Researcher: This site on a Spirosoma thioredoxin domain-containing protein mixes greasy side chains with charges and exposed backbone. How does a 72-residue minibinder cover the former without stranding the latter from water?

Target: MVTYSALPTTASQRPVLLVVTPSEAKKRAEVDQVMETIQTELNPAVQIMRITDTTHPEVVRSFNFSALPAFVLLQQGQELWWHTGQIDSPDVFLELYQQVEIILHKTTKGS

Starting binder: MSEEERRRLVREVFRILERHGLKEEAAEIPPEALREMEEIMEELLERGMSPEEVAGIFKYLFRRAARRRRAQ

The two are predicted to dock like this:
Amino acid sequence: MVTYSALPTTASQRPVLLVVTPSEAKKRAEVDQVMETIQTELNPAVQIMRITDTTHPEVVRSFNFSALPAFVLLQQGQELWWHTGQIDSPDVFLELYQQVEIILHKTTKGS
Amino acid sequence: MSEEERRRLVREVFRILERHGLKEEAAEIPPEALREMEEIMEELLERGMSPEEVAGIFKYLFRRAARRRRAQ
């Protein structure tokens, strides 16, 4: 018996944080700054997907988030948490971390 | 990975989305946005995400995009 079952199980259950970044340099830099902490806190437990208005403008336009930047926590395609618009304080992400901890506790407790 | 393997994995993502009934949603996406979505799929697959994980993300994205176009 090979160990492939462990790899697919781990990869297939991870939640995803979608990050949609505006093209404006100042706002992009603000996102990049908070992303250092977010990546440290969530990686590798949460897959992080970044989309920028610069590289994928038609995708950003098609989803028409009410304000950028936008952050959406997904699990199996279901939206669990979101924030759109200005990042006034890192405190806006406290609920994100709480949602992820809930997901991870359910996963680790079931093992 | 090779270009052939990447294309095969992208086709698998679309097969999964089709099984979830998203053919009509995908048809309403502008071709240029769909091309960009395919580029993103390729990037995620190259990072080692499974086609099922990628499909879950795009299930959300397709449905969000299609809802907005119908509301117009």

Modeller: All structures and binding outcomes here are computed, not measured. Each variant mutates the running best, initially this binder, and its mutations carry forward only if predicted binding improves.

Researcher: Is predicted binding lower or higher after Glu36Arg+Ile40Leu?

Modeller: Much lower. Binder Glu36 hydrogen-bonds to the backbone of target Glu58 and Val59, whereas arginine only rests against Val59. Binder Ile40 touches target Ile51, His56 and Val59; leucine keeps just Ile51. Either loss could contribute.

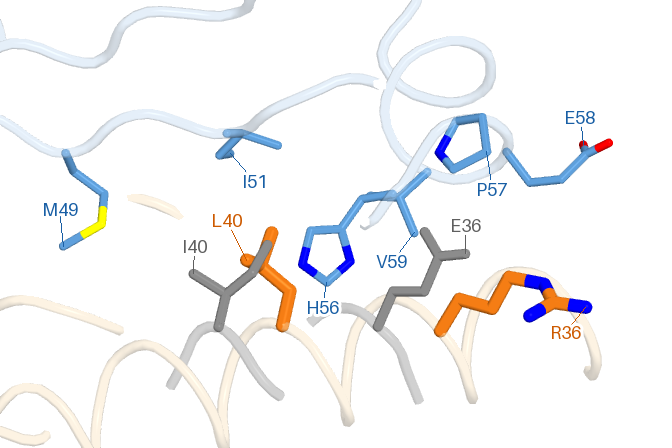
Glu36Arg+Ile40Leu near target Ile51, His56, Glu58 and Val59, with old side chains gray, new ones orange and target residues blue. The close-ups each come from a single predicted structure, whose polar contacts are dashed; only those that persist from model to model count as bonds in the text.

Researcher: With Glu36Ile alone, would the modelled binder hold on more firmly?

Modeller: No, less firmly. Isoleucine touches target His56 and Val59 but cannot make those hydrogen bonds. Glutamate probably caps the start of a target helix, where backbone NH groups need an acceptor.

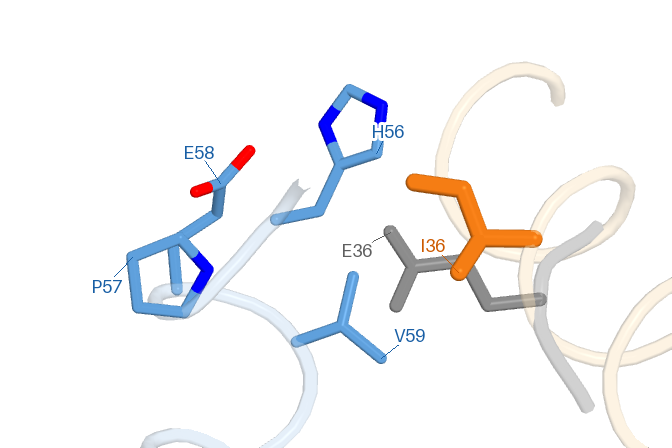
Glu36Ile beside target His56, Glu58 and Val59.

Researcher: Which is predicted to bind more tightly, Glu36Pro or the running best?

Modeller: The running best. Proline hardly reaches target His56, Glu58 or Val59. Like arginine and isoleucine, it lacks a side-chain acceptor, which fits the capping explanation.

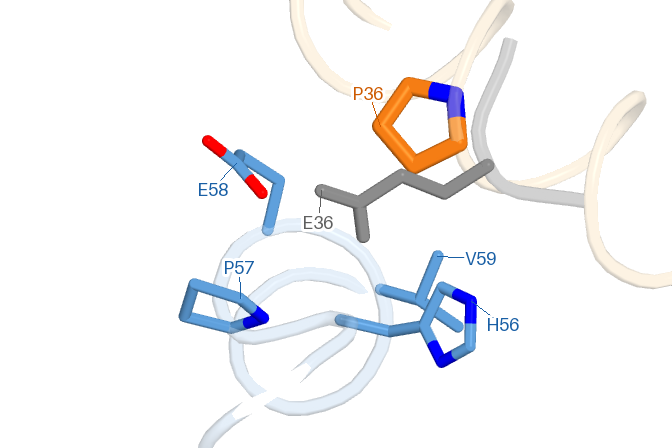
Glu36Pro beside target His56, Glu58 and Val59.

Researcher: Does Glu39Arg+Glu53Arg+Ile57Val+Ala65Lys lower or raise predicted binding?

Modeller: It lowers it. Binder Glu53 forms a salt bridge with target Arg14; arginine gains backbone hydrogen bonds but puts two positive charges together. Binder positions 57 and 65 keep their contacts, and 39 stays peripheral. Repulsion is plausible, though no mutation is isolated.

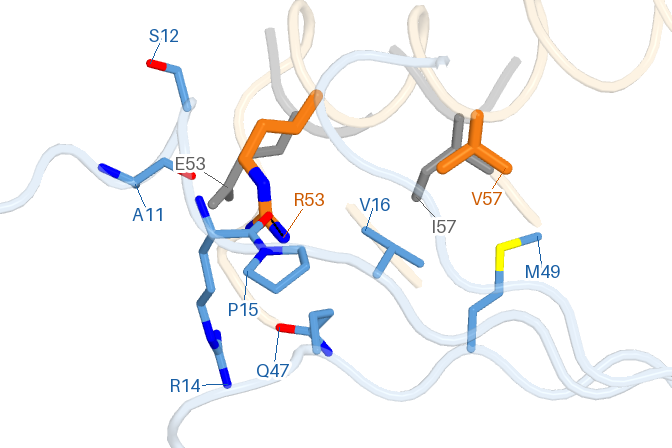
Glu53Arg+Ile57Val near target Arg14, Val16 and Met49.

Researcher: Would Ile40Arg give a firmer predicted hold?

Modeller: No, about as firm as before. Arginine gives up isoleucine's packing against target Ile51, His56 and Val59. New contacts may compensate: binder Pro30 and Ala33 meet target His56, and binder Glu36 hydrogen-bonds to target Thr55.

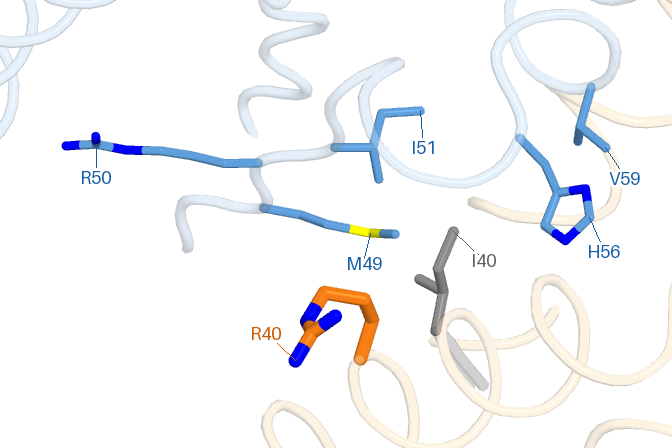
Ile40Arg near target Met49, Arg50, Ile51 and His56.

Researcher: Between Ile40Leu+Ile57Gln and the running best, which has the tighter computed binding?

Modeller: The running best. Leucine loses target Val59. Glutamine hydrogen-bonds to the backbone of target Arg14, but leaves target Met49 and lies against target Val16 and Leu74. Dehydrating an amide among those nonpolar neighbours may be part of the cost.

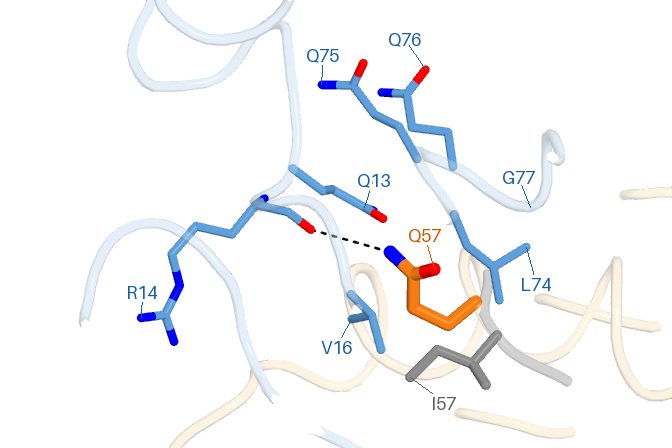
Ile57Gln near target Arg14, Val16 and Leu74.

Researcher: Is modelled binding lower or higher after Arg68Ala?

Modeller: Higher, so this becomes the running best. Arginine hydrogen-bonds to the backbone of target Ser62 and touches target Asn64; alanine only grazes them. Binder Glu36 gains packing against target Val59, but the contacts don't clearly explain the improvement.

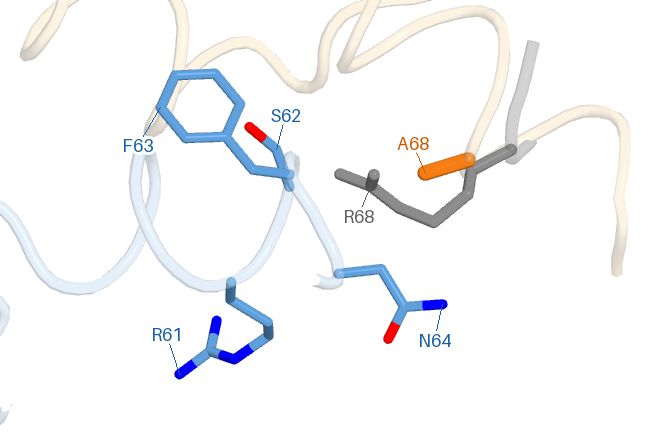
Arg68Ala beside target Ser62, Phe63 and Asn64.

Researcher: Would Glu36Ile+Ile40Leu+Met49Ser+Ile57Trp be expected to grip more firmly?

Modeller: No, far less firmly. No reliable bound arrangement emerges, so the new contacts are unknown. The variant removes binder Glu36's carboxylate, and tryptophan might crowd target Val16 and Met49, but that is conjecture.

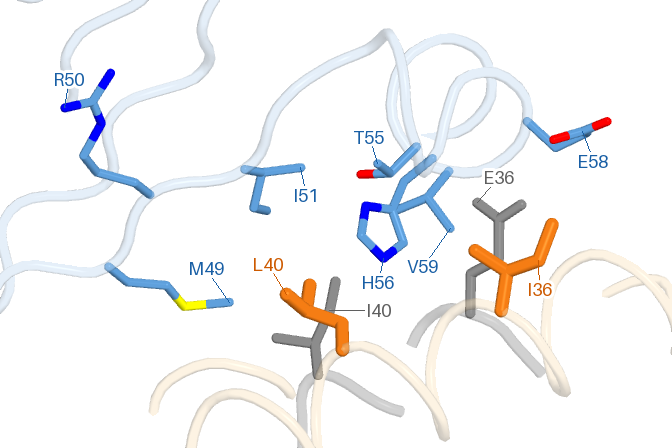
Glu36Ile+Ile40Leu with target Ile51, His56, Glu58 and Val59.

Researcher: Compare Ile40Ala+Gly56Leu+Tyr60Ala+Ala65Leu with the running best: which is predicted tighter?

Modeller: The running best, by far. Binder Tyr60 spans target Leu18, Val72, Leu74, Gly77 and Glu79; alanine retains only Leu74 and Gly77. Binder position 40 loses its packing, and 56 its backbone hydrogen bond to target Gly77. The leucines touch target Gln76 and Phe63, apparently without making up the deficit.

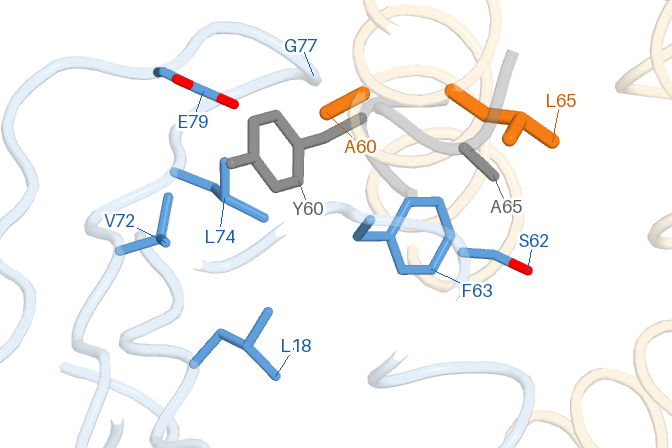
Tyr60Ala+Ala65Leu near target Leu18, Phe63, Val72 and Leu74.

Researcher: Does Tyr60Arg alone move predicted binding down or up?

Modeller: Far down. Arginine makes a salt bridge with target Glu79 but abandons target Leu18, Val72 and Leu74, and the binder shifts. A charge pair seems a poor substitute for a ring covering hydrophobic surface.

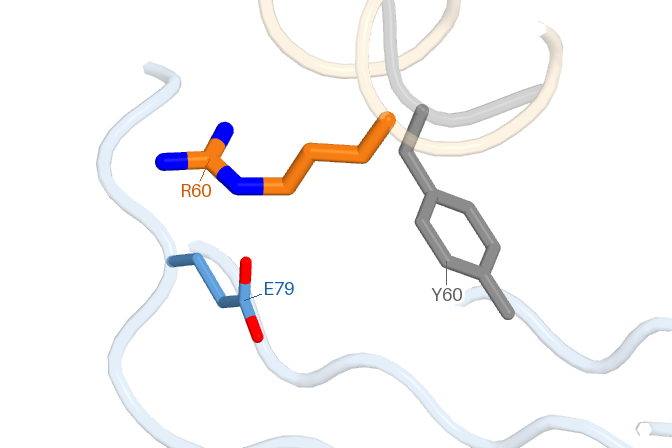
Tyr60Arg beside target Glu79, with the old binder laid onto the new pose.

Researcher: With Ile29Glu+Ile57Val+Lys59Met+Leu61Gln, would the modelled hold be firmer?

Modeller: Yes, firmer, and all four carry forward. Binder Glu29 and Gln61 each add a hydrogen bond to target Ser62, and glutamine preserves leucine's contact with target Phe63. Valine still touches target Val16 and Met49, while binder position 59 stays marginal. Satisfying the serine may help, but the credit belongs to the set.

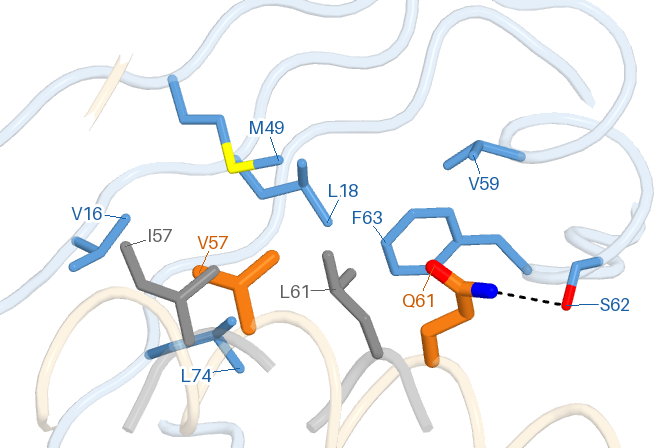
Ile57Val+Leu61Gln near target Val16, Met49, Ser62 and Phe63.

Researcher: Which is expected to bind more tightly, Glu29Gln+Glu39Arg+Gln61Asn+Ala65Leu or the running best?

Modeller: The running best, by a wide margin. Binder positions 29 and 39 lose hydrogen bonds to target Ser62 and His56, respectively. Asparagine keeps glutamine's partners, and leucine, like alanine, only brushes target Ser62. Removing the two carboxylates may therefore matter.

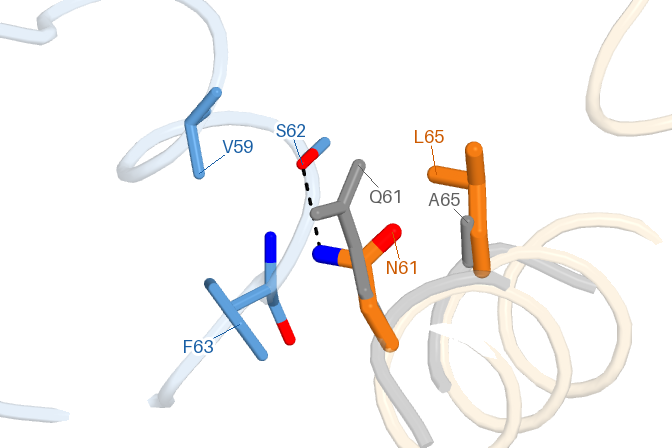
Gln61Asn+Ala65Leu near target Val59, Ser62 and Phe63.

Researcher: Is computed binding lower or higher after Glu39Asp+Met49Ala+Glu52Asp+Gly56Ala?

Modeller: Neither; essentially the same. Binder Asp39 keeps the hydrogen bond to target His56. Binder Ala49 loses target Val16 but retains target Gln47, while binder positions 52 and 56 make little contact before or after.

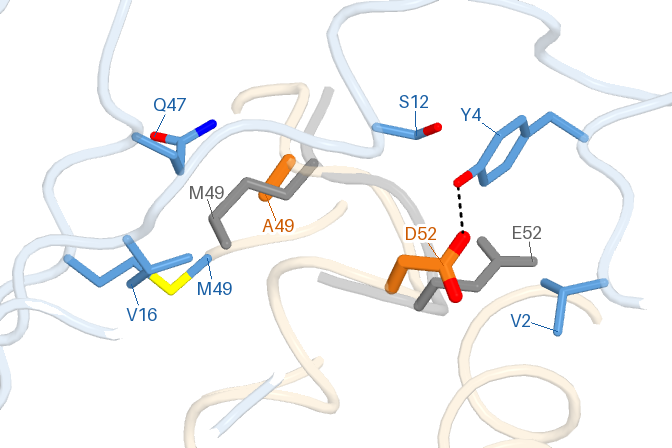
Met49Ala+Glu52Asp near target Ser12, Val16 and Gln47.

Researcher: Would Arg47Glu strengthen the predicted grip?

Modeller: No, it stays about as firm. Arginine's hydrogen bond to the backbone of target Ile48 disappears, and glutamate finds no lasting partner. That bond apparently contributes little.

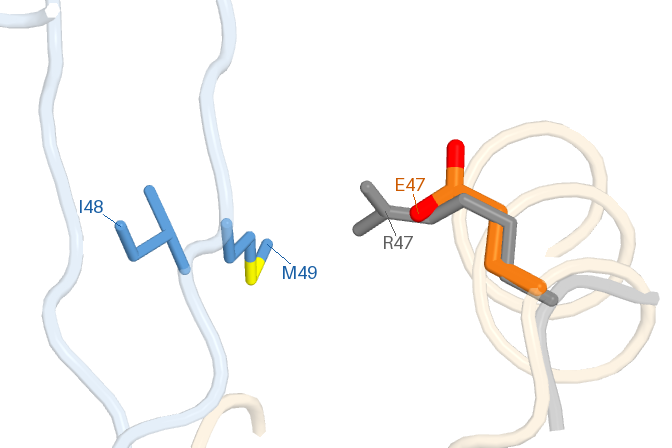
Arg47Glu near target Ile48 and Met49.

Researcher: Set Met49Thr against the running best: which is modelled as tighter?

Modeller: Neither; they look equivalent. Threonine loses methionine's contact with target Val16 but adds a hydrogen bond to target Gln47, perhaps an even trade for this binder loop.

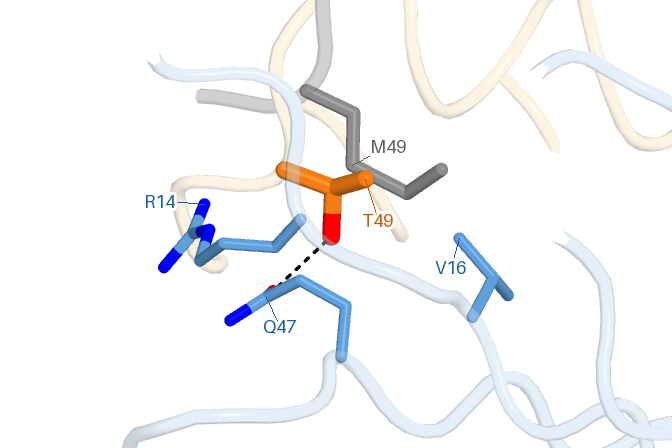
Met49Thr near target Arg14, Val16 and Gln47.

Researcher: Is predicted binding lower or higher after Gly56Leu?

Modeller: Much lower. Glycine skims target Gly77; leucine presses against target Gln76, while binder Met49 and Ser50 lose target Val16 and Ser12. Since alanine is tolerated in combination, the bulkier leucine may be wedging the surfaces apart.

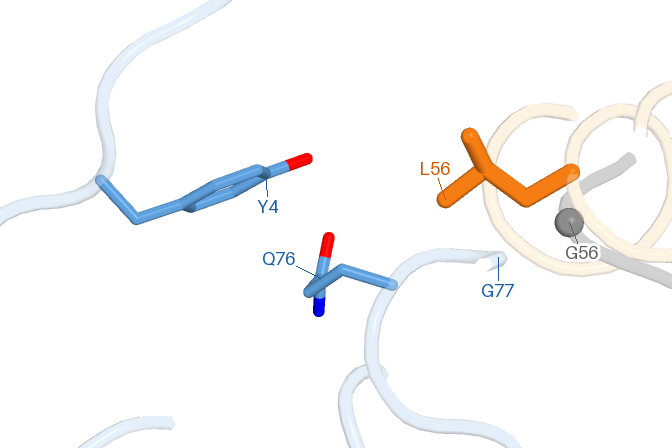
Gly56Leu near target Tyr4, Gln76 and Gly77.

Researcher: With Leu22Phe+Leu44Ala, would the binder be expected to hold more firmly?

Modeller: Yes, more firmly, and both are kept. Alanine largely withdraws from target Met49, which binder Ile40, Met49 and Val54 now touch. The smaller side chain may let those neighbours close in. Binder position 22 has no steady target contact either way, but could act through the fold.

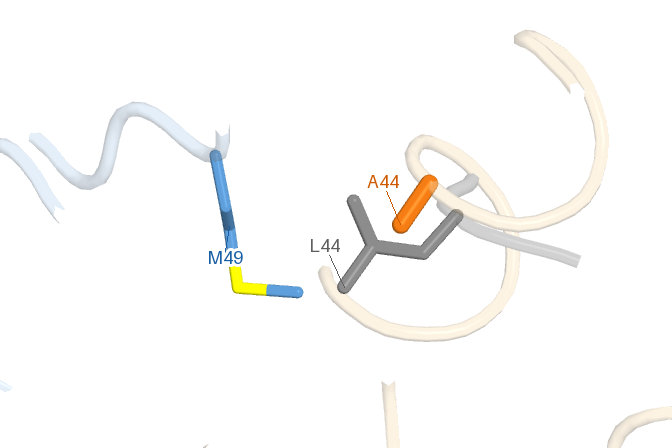
Leu44Ala beside target Met49.

Researcher: Which design is best overall?

Modeller: That last one, carrying Leu22Phe+Ile29Glu+Leu44Ala+Ile57Val+Lys59Met+Leu61Gln+Arg68Ala. Its predicted binding is far better than the starting binder's, and its interface is confidently modelled.

Final binder: MSEEERRRLVREVFRILERHGFKEEAAEEPPEALREMEEIMEEALERGMSPEEVAGVFMYQFRRAARARRAQ

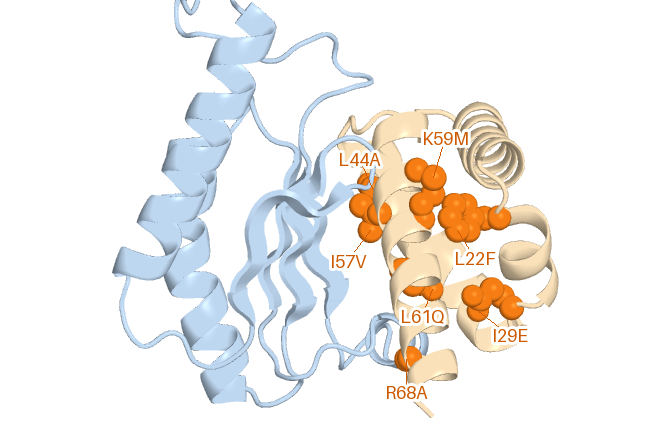
The final complex, with the target pale blue, the binder pale orange and mutated side chains as orange spheres.

Researcher: What does this target want from a binder?

Modeller: The predictions most clearly favor three binder features: Glu36 accepting hydrogen bonds from target backbone, aromatic Tyr60 covering target Leu18, Val72 and Leu74, and a tiny residue at 56. They also prefer alanine to arginine at binder position 68.

Combined mutations suggest, less certainly, acidic binder residues at 39 and 53 facing target His56 and Arg14, a modest hydrophobic side chain at 57, glutamine at 61 beside target Ser62 and Phe63, and a small residue at 44 near target Met49. Binder positions 47 and 49 tolerate change, and 40 accepts arginine.

The predictions argue against removing the binder's acceptor at 36, trading its ring at 60 for a charge, adding bulk at 56 and, tentatively, making 39 or 53 positive.